User: The target is a cupin domain-containing protein from Halodesulfovibrio.

Target sequence: MHKSSILKNAVFNPDRVHERLIHESENAKIKSLHIKAGQEIPVQERKELGETMIVVLSGEGQLLGKHGVLDTLVRGDVVVADLRVPHGLRAKRDMTILASYTPAQENQEEL

Starting antibody Fv, with heavy (HC) and light (LC) chains each numbered sequentially: VH: QVQLVQSGAEVKKPGSSVKVSCKASGYTFADSFMHWVRQAPGQGLEWMGWILAKYDVQQYNEKFKGRVTITADKSTSTAYMELSSLRSEDTAVYYCARMVGITLYWGQGTTVTVSS VL: DIQMTQSPSSLSASVGDRVTITCKASQNIYKRLAWYQQKPGKAPKSLISSASRLQSGVPSRFSGSGSGTDFTLTISSLQPEDFATYFCQQGRMIPLTFGQGTKVEIK

Modelled complex:
Amino acid sequence: MHKSSILKNAVFNPDRVHERLIHESENAKIKSLHIKAGQEIPVQERKELGETMIVVLSGEGQLLGKHGVLDTLVRGDVVVADLRVPHGLRAKRDMTILASYTPAQENQEEL
Amino acid sequence: QVQLVQSGAEVKKPGSSVKVSCKASGYTFADSFMHWVRQAPGQGLEWMGWILAKYDVQQYNEKFKGRVTITADKSTSTAYMELSSLRSEDTAVYYCARMVGITLYWGQGTTVTVSS
Amino acid sequence: DIQMTQSPSSLSASVGDRVTITCKASQNIYKRLAWYQQKPGKAPKSLISSASRLQSGVPSRFSGSGSGTDFTLTISSLQPEDFATYFCQQGRMIPLTFGQGTKVEIK
Repeated sequence: MHKSSILKNAVFNPDRVHERLIHESENAKIKSLHIKAGQEIPVQERKELGETMIVVLSGEGQLLGKHGVLDTLVRGDVVVADLRVPHGLRAKRDMTILASYTPAQENQEEL
Repeated sequence: QVQLVQSGAEVKKPGSSVKVSCKASGYTFADSFMHWVRQAPGQGLEWMGWILAKYDVQQYNEKFKGRVTITADKSTSTAYMELSSLRSEDTAVYYCARMVGITLYWGQGTTVTVSS
Repeated sequence: DIQMTQSPSSLSASVGDRVTITCKASQNIYKRLAWYQQKPGKAPKSLISSASRLQSGVPSRFSGSGSGTDFTLTISSLQPEDFATYFCQQGRMIPLTFGQGTKVEIK
């Protein structure tokens, strides 16, 4: 059993997005990201096969896609995306997110 | 029943282009990644790239950068791979493949022969 | 890129023999490995997903094992229809990469 207090211990770095590794196993990689207003995680072409879940714990910002802003993000919003779909984040206010990365799943029933 | 049916064999001259089609049926075409993989005579398998038609996003193997274009037509559930500036070493069987999880399910293959 | 190395490159065996093919990844791929069978003139056919999950319609004499970097495909009692080339494929990241293949010949 593993507990982490993301909001209580939030630390922002004025020079770059601050990341904290919460958990890593063969089943999941879980991080918190602390993004000061104006900072970005750029839109990336990811090579890993899998899925991401992004939960906005505080603040607000924007979900970025290949061709611009895809949506606004506020506290309580959840984004689920295939890692291979290009996406990024921009903070409009100091924003804390929980990001979870899981490997691709096999589904035999589609066969 | 899932099926991937590819276009017929092609004979091409060096310097030309080839466009191979792959018609999918039996699943939601736009929601699955379609991959292209080739196999030269007596050789192993070589990944060329993929497309996810839902978002019209592609990624390519750097080896083919600038020569390969992968597209899809959602209305006909058909993926296409175009390889330009053909060389004799591009002679191969070209496969489309649907990815489920990490596993590929292959079309029948399209033989492309490049000869002068 | 993740390199996949298969061994042996070829082997000859008799009907009824136990055949073992190994595949080594240059990086940890967890259990994200698939095995394919390819007969001459045919497209590859999926045998095993997730290192050990037998695909539908594949005979139970085929089995897969391993995790991390070292993986094994086993044919417990080789049959005449098992004459083919076998490939592993990693499914952790792109570019997708395949082993060089193992040609299994029946004596």

Model: All structures and binding outcomes here are predictions, with no affinity measurements behind them.

User: In the first trial, do LC Gly91Ser and LC Leu96Arg leave binding intact?

Model: No, they are predicted to impair it severely, so the starting design remains the template. Both original CDR-L3 residues only graze the target's Leu49. With the substitutions, no reliable pose emerges, so there are no new contacts to explain the drop or to pin it on either change.

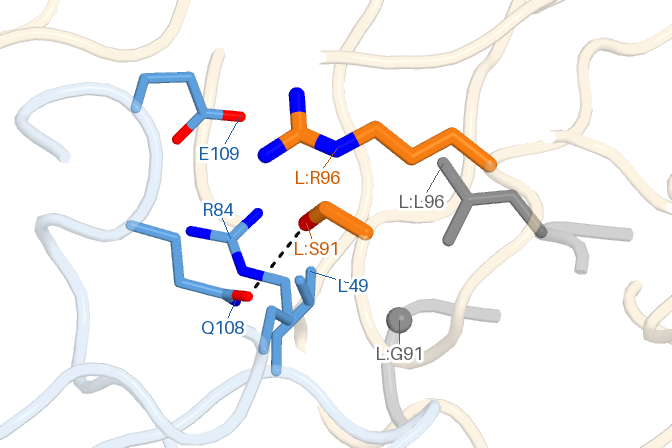
LC Gly91Ser and LC Leu96Arg are shown with target Leu49, Arg84, Gln108 and Glu109, with old side chains in gray, new ones in orange and target residues in blue. Throughout, dashed lines are the polar contacts of just the one model drawn; the text goes by what most predictions agree on, which may be fewer bonds.

User: How does LC Ser49Glu change binding?

Model: It leaves predicted binding about as is. This framework serine rests against the target's Glu106, while glutamate finds no stable partner, perhaps because the two acids repel. The pose shifts and HC Arg98 loses its salt bridge to target Glu110, which suggests that neither contact is essential. The template stays.

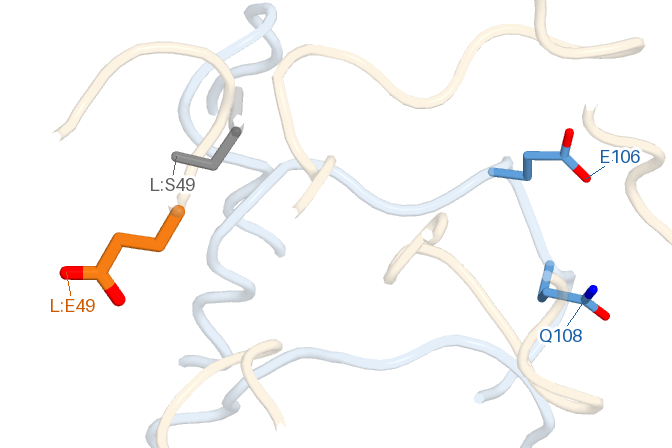
LC Ser49Glu is shown with target Glu106 and Gln108.

User: Does HC Leu52Phe cost us anything?

Model: No, predicted binding holds, though the template is not replaced. In CDR-H2, leucine hardly reaches the target's Val85, whereas the larger ring sits against it. HC Phe33 also gains contact with Val85, HC Tyr55 meets target Leu70, and the HC Asp56 backbone hydrogen-bonds to target His67. The HC Arg98 bridge to Glu110 is lost, and the extra packing brings no net gain.

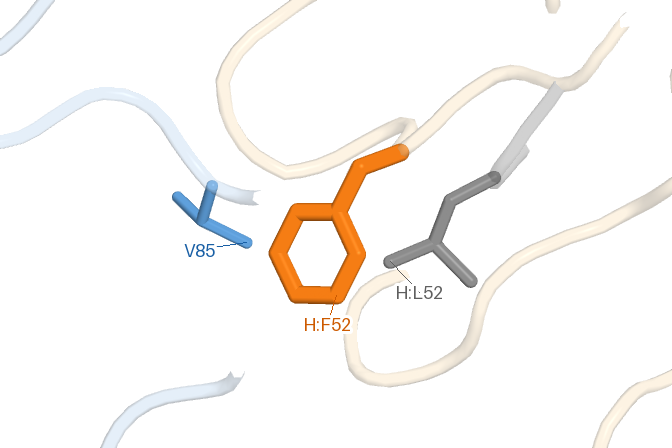
HC Leu52Phe is shown with target Val85.

User: What is your verdict on HC Arg98His with LC Ser50Lys: a help, a hindrance or neither?

Model: Neither, by the predictions, so the template stays. Histidine in CDR-H3 gives up the arginine's salt bridge to target Glu110. Lysine in CDR-L2 lies along target Glu106, which serine only brushed, and LC Arg32 gains a bridge to target Glu48. These changes may offset each other or simply matter little.

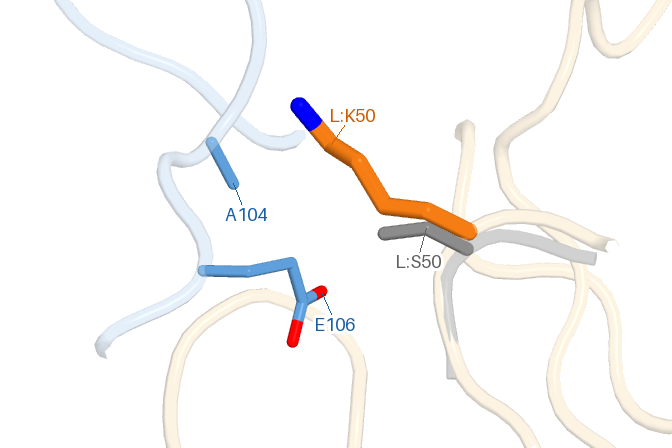
LC Ser50Lys is shown with target Ala104 and Glu106.

User: Should HC Val100Lys be avoided?

Model: Not necessarily; it is predicted to be neutral. Valine and lysine both lean on the target's Asn107 from CDR-H3. The new charge forms no salt bridge despite the acidic tail nearby, although LC Arg32 again pairs with target Glu48. The template is unchanged.

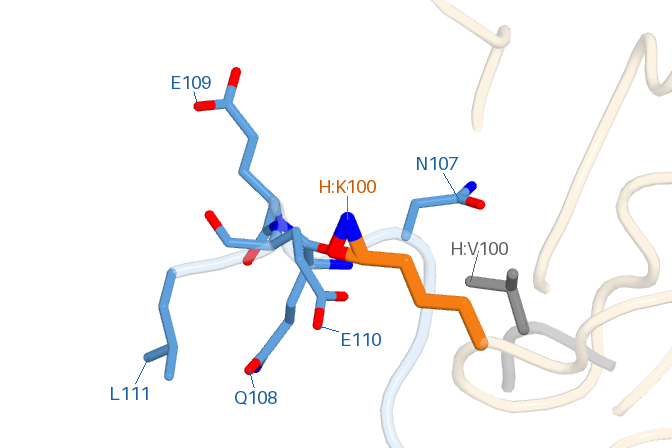
HC Val100Lys is shown with the target's tail from Asn107 to Leu111.

User: Would HC Leu52Asp with LC Ile94Phe hurt how this binder sticks?

Model: Yes, the pair is predicted to hurt badly and is dropped. HC Leu52 lies at the edge of target Val85, while LC Ile94 in CDR-L3 packs against target Lys47 and shares a backbone hydrogen bond with it. The variant has no dependable pose. A charge beside hydrophobic Val85 or a bulky ring beside Lys47 could be responsible, but the trial cannot separate them.

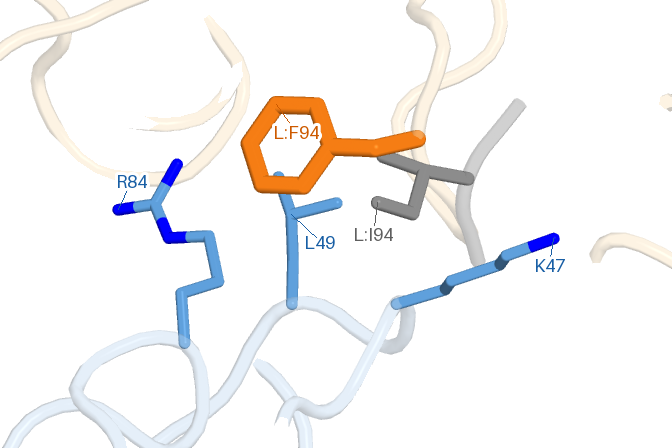
LC Ile94Phe is shown with target Lys47, Leu49 and Arg84.

User: Does LC Ile94Glu leave binding intact?

Model: Yes, and it improves predicted binding, making this the new template. Glutamate keeps the isoleucine's backbone hydrogen bond and packing with target Lys47, and also reaches target Arg84 to form a salt bridge. Adding a charge partner while preserving the old contacts probably explains the gain. Elsewhere, HC Val57 picks up target Lys66, and LC Arg92 loses its bridge to target Glu48.

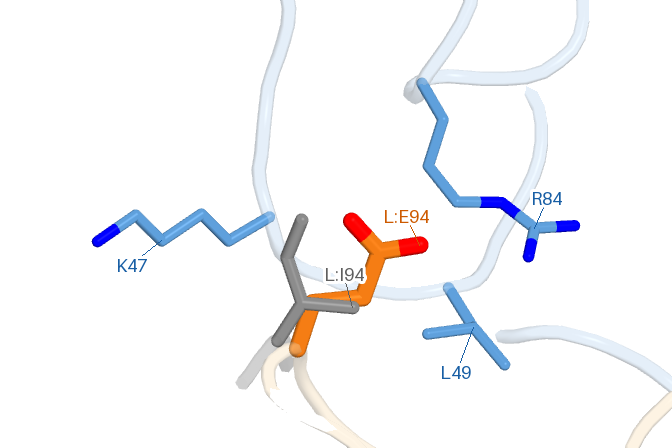
LC Ile94Glu is shown with target Lys47, Leu49 and Arg84.

User: Explain briefly how HC Ile102Lys with HC Tyr105Phe changes binding.

Model: Predicted binding stays about level, and the template stands. The backbone hydrogen bond from HC position 102 to target Glu106 disappears, and position 105 has no lasting contact as either residue. In a shifted pose, LC Arg92 bridges target Glu48 and Glu106. That may compensate for HC Met99 leaving target Leu49 and LC Arg53 leaving target Gln108.

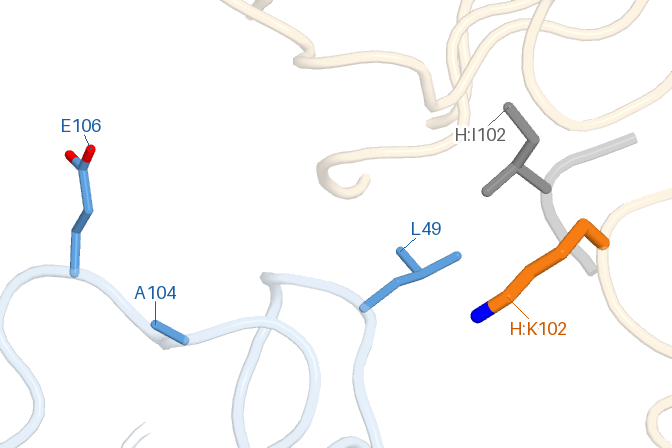
HC Ile102Lys is shown with target Leu49, Ala104 and Glu106.

User: Does LC Arg32Ala cost any binding?

Model: No real cost is predicted. The CDR-L1 arginine rests on the target's Pro103, and alanine is too short to keep that contact. This packing therefore seems dispensable here, but removing it gains nothing, so the template keeps arginine.

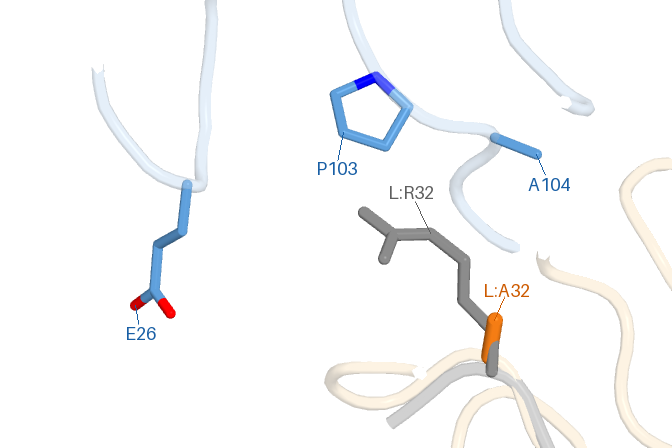
LC Arg32Ala is shown with target Glu26, Pro103 and Ala104.

User: Is HC Phe33Pro with LC Arg92Lys a help, a hindrance or neither?

Model: A predicted hindrance, so it is not carried forward. The CDR-H1 phenylalanine covers target Asp82 and Arg84, which proline scarcely reaches. Lysine in CDR-L3 keeps the backbone hydrogen bond to target Leu49 and adds a salt bridge to Glu106. The pose moves, separating HC Val57 from target Lys66 and LC Arg53 from target Gln108. Losing the ring is the likelier cause, though this trial does not isolate it.

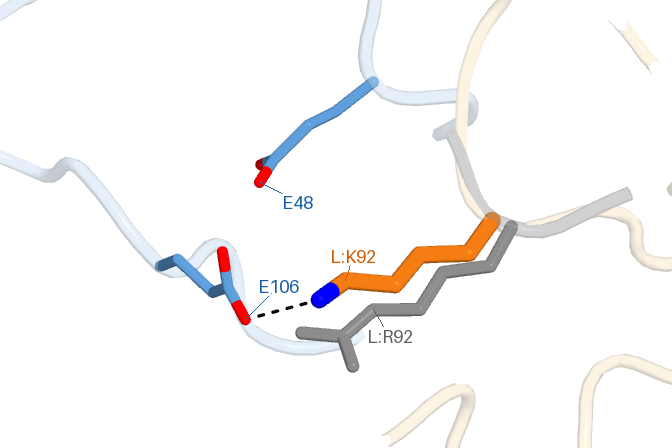
LC Arg92Lys is shown with target Glu48 and Glu106.

User: Should we avoid HC Gln58Pro?

Model: Yes, predicted binding drops, and the template stays. The glutamine only skims target Lys66, and proline makes no steady contact. More tellingly, neighboring HC Val57 loses both Lys66 and Pro86 on the target. Proline restricts the backbone and lacks an amide hydrogen, so it may distort this stretch of CDR-H2.

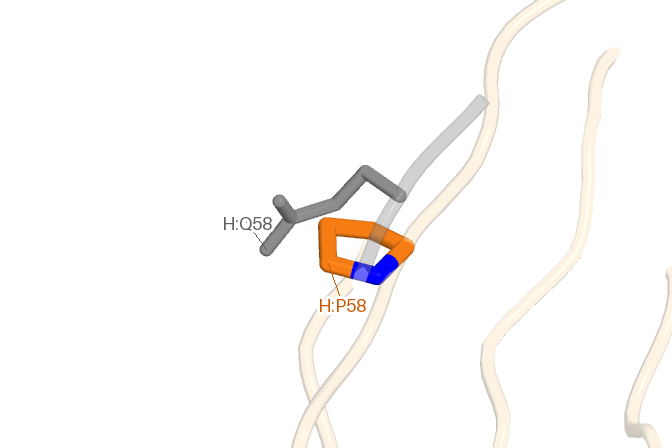
HC Gln58Pro is shown with no target residue close enough to be drawn.

User: Would HC Met99Glu hurt binding?

Model: No, it should help, and it becomes the template. Methionine in CDR-H3 packs against target Leu49, whereas glutamate forms a salt bridge with target Arg84, the residue LC Glu94 also engages. This pairing appears to outweigh both the lost packing and the nearby like charge of target Asp82. The pose shifts, restoring the bridge from LC Arg92 to target Glu48 and releasing LC Arg53 from target Gln108.

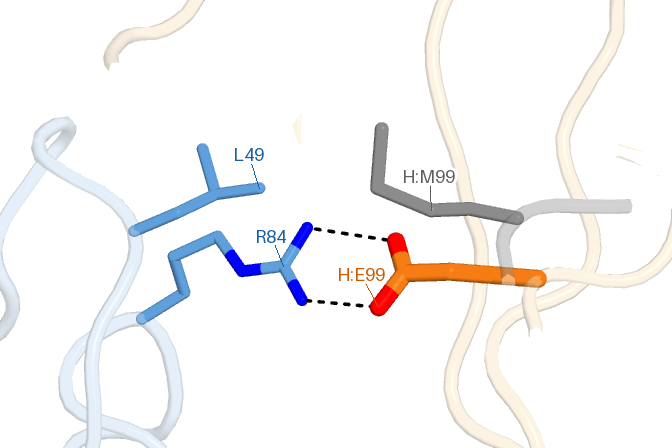
HC Met99Glu is shown with target Leu49 and Arg84.

User: Do LC Gly91Ser and LC Arg92Lys together leave binding intact?

Model: Yes, and they improve it in the predictions, so both join the template. Serine, like glycine, only grazes target Leu49. Arg92 bridges target Glu48 and Glu106 by this stage; lysine keeps the Glu106 bridge and the backbone bond to Leu49 but lets go of Glu48. LC Arg32 takes over Glu48, and LC Tyr30 gains a hydrogen bond to Glu106. Sharing out these acids may be the benefit, but neither substitution can be credited alone.

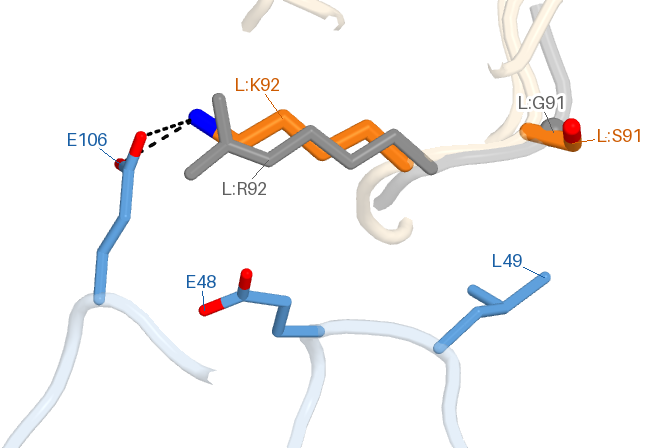
LC Gly91Ser and LC Arg92Lys are shown with target Glu48, Leu49 and Glu106.

User: How does HC Phe33Pro alone change binding?

Model: It sharply erodes predicted binding and is discarded. The ring lies across target Asp82, Arg84 and Val85, while proline makes only glancing contact with the first two. Although LC Lys92 packs closer to target Glu106, HC Asp56, HC Val57 and LC Met93 lose target His67, Lys66 and Lys47, respectively. The ring seems to seat the wider interface, though proline's backbone constraint may also contribute.

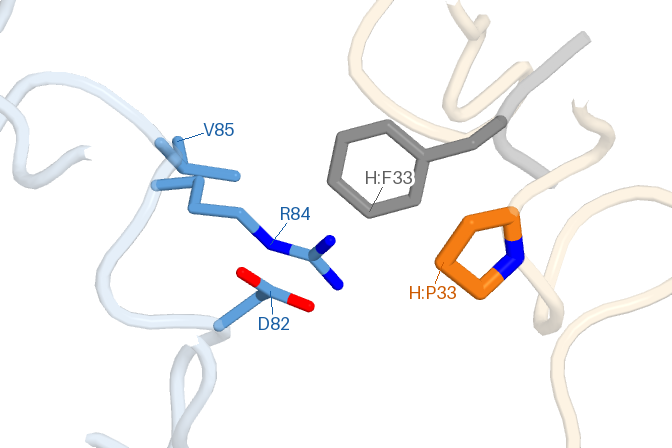
HC Phe33Pro is shown with target Asp82, Arg84 and Val85.

User: Does LC Leu96Arg alone cost us anything?

Model: No, binding is expected to hold, and the template keeps leucine. Arginine gives up leucine's packing on target Leu49 and brings a positive charge near target Arg84. LC Glu94 takes up contact with Leu49, and the acids now around Arg84 may soften the repulsion. That could explain the contrast with the first trial, where Ser91 and Arg96 appear without those acids, but other residues differ too.

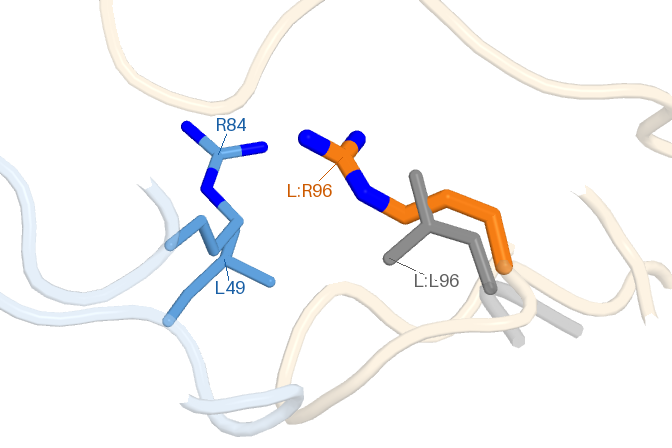
LC Leu96Arg is shown with target Leu49 and Arg84.

User: What is the verdict on HC Leu52Phe with LC Lys92Asn?

Model: A large predicted hindrance, so the template stays. Phenylalanine again improves contact with target Val85. Asparagine retains the backbone bond to target Leu49 but, being uncharged, cannot keep the salt bridge to Glu106. LC Tyr30, Arg32 and Leu96 also lose target Glu26, Glu48 and Leu49, respectively. Since Leu52Phe alone is neutral on the starting design, suspicion falls on the lost charge, although it is not isolated here.

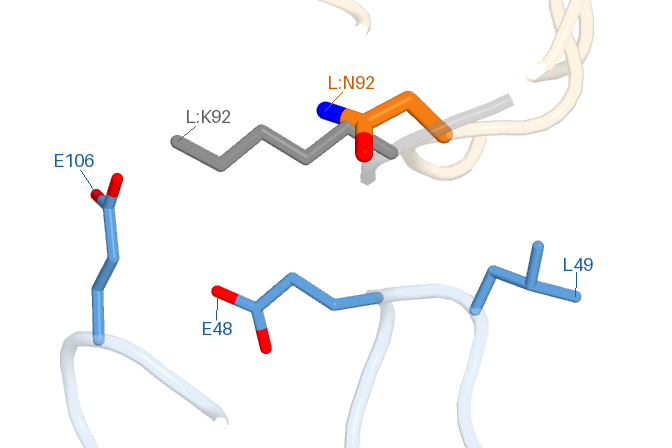
LC Lys92Asn is shown with target Glu48, Leu49 and Glu106.

User: Should HC Tyr55His be avoided?

Model: Not necessarily; the prediction is neutral, and the template keeps tyrosine. That CDR-H2 residue spans target Leu70 and Val85, while the smaller histidine holds only Val85. The Leu70 contact thus appears to add little.

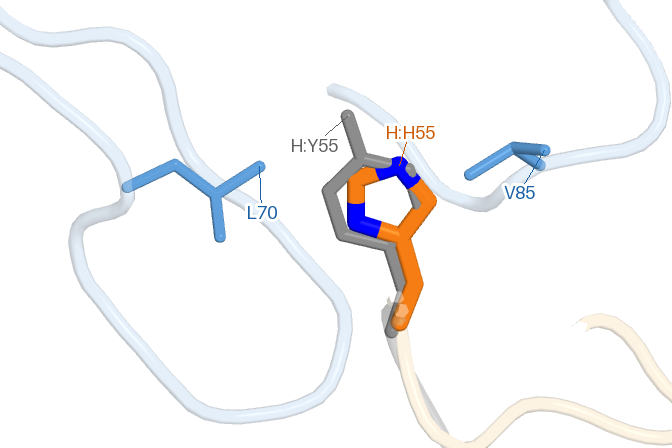
HC Tyr55His is shown with target Leu70 and Val85.

User: Which design is best overall, and what does this target want from a binder?

Model: The best carries HC Met99Glu with LC Gly91Ser, Arg92Lys and Ile94Glu. It is predicted to bind far better than the start, with a confidently modelled interface.

Final sequence: VH: QVQLVQSGAEVKKPGSSVKVSCKASGYTFADSFMHWVRQAPGQGLEWMGWILAKYDVQQYNEKFKGRVTITADKSTSTAYMELSSLRSEDTAVYYCAREVGITLYWGQGTTVTVSS VL: DIQMTQSPSSLSASVGDRVTITCKASQNIYKRLAWYQQKPGKAPKSLISSASRLQSGVPSRFSGSGSGTDFTLTISSLQPEDFATYFCQQSKMEPLTFGQGTKVEIK

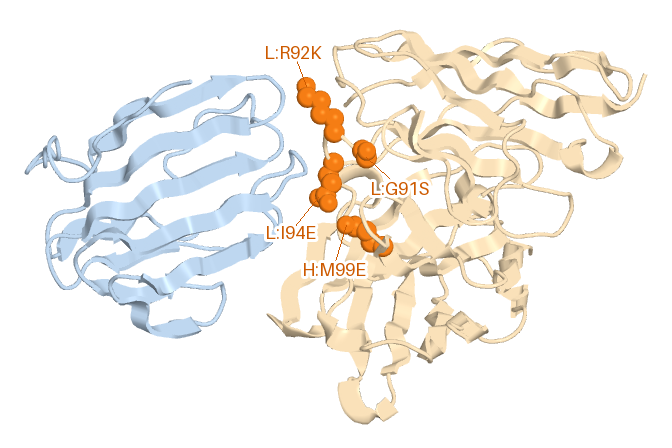
The whole final complex is shown with the target in pale blue, the binder in pale orange and side chains that differ from the start as orange spheres.

The predictions favor surrounding the target's Arg84 with complementary side chains: glutamates at LC 94 and HC 99, each beneficial as a single substitution, and an aromatic ring at HC 33. HC Trp50 also packs there but is never varied.

They also favor a positive charge at LC 92 facing target Glu106, with lysine alongside LC Ser91 faring best and LC Arg32 pairing with target Glu48. Backbone hydrogen bonds from LC 92 and 94 to target Leu49 and Lys47 persist through every improvement, while CDR-H2 packs against target Val85, Pro86 and Lys66.

Extra bulk at HC 52, a smaller ring at HC 55 and changes facing the target's tail beyond Glu106 make little predicted difference. The predictions argue against proline at HC 33 or 58. With less certainty, because these appear only in pairs, they also disfavor an uncharged residue at LC 92, aspartate at HC 52 and phenylalanine at LC 94.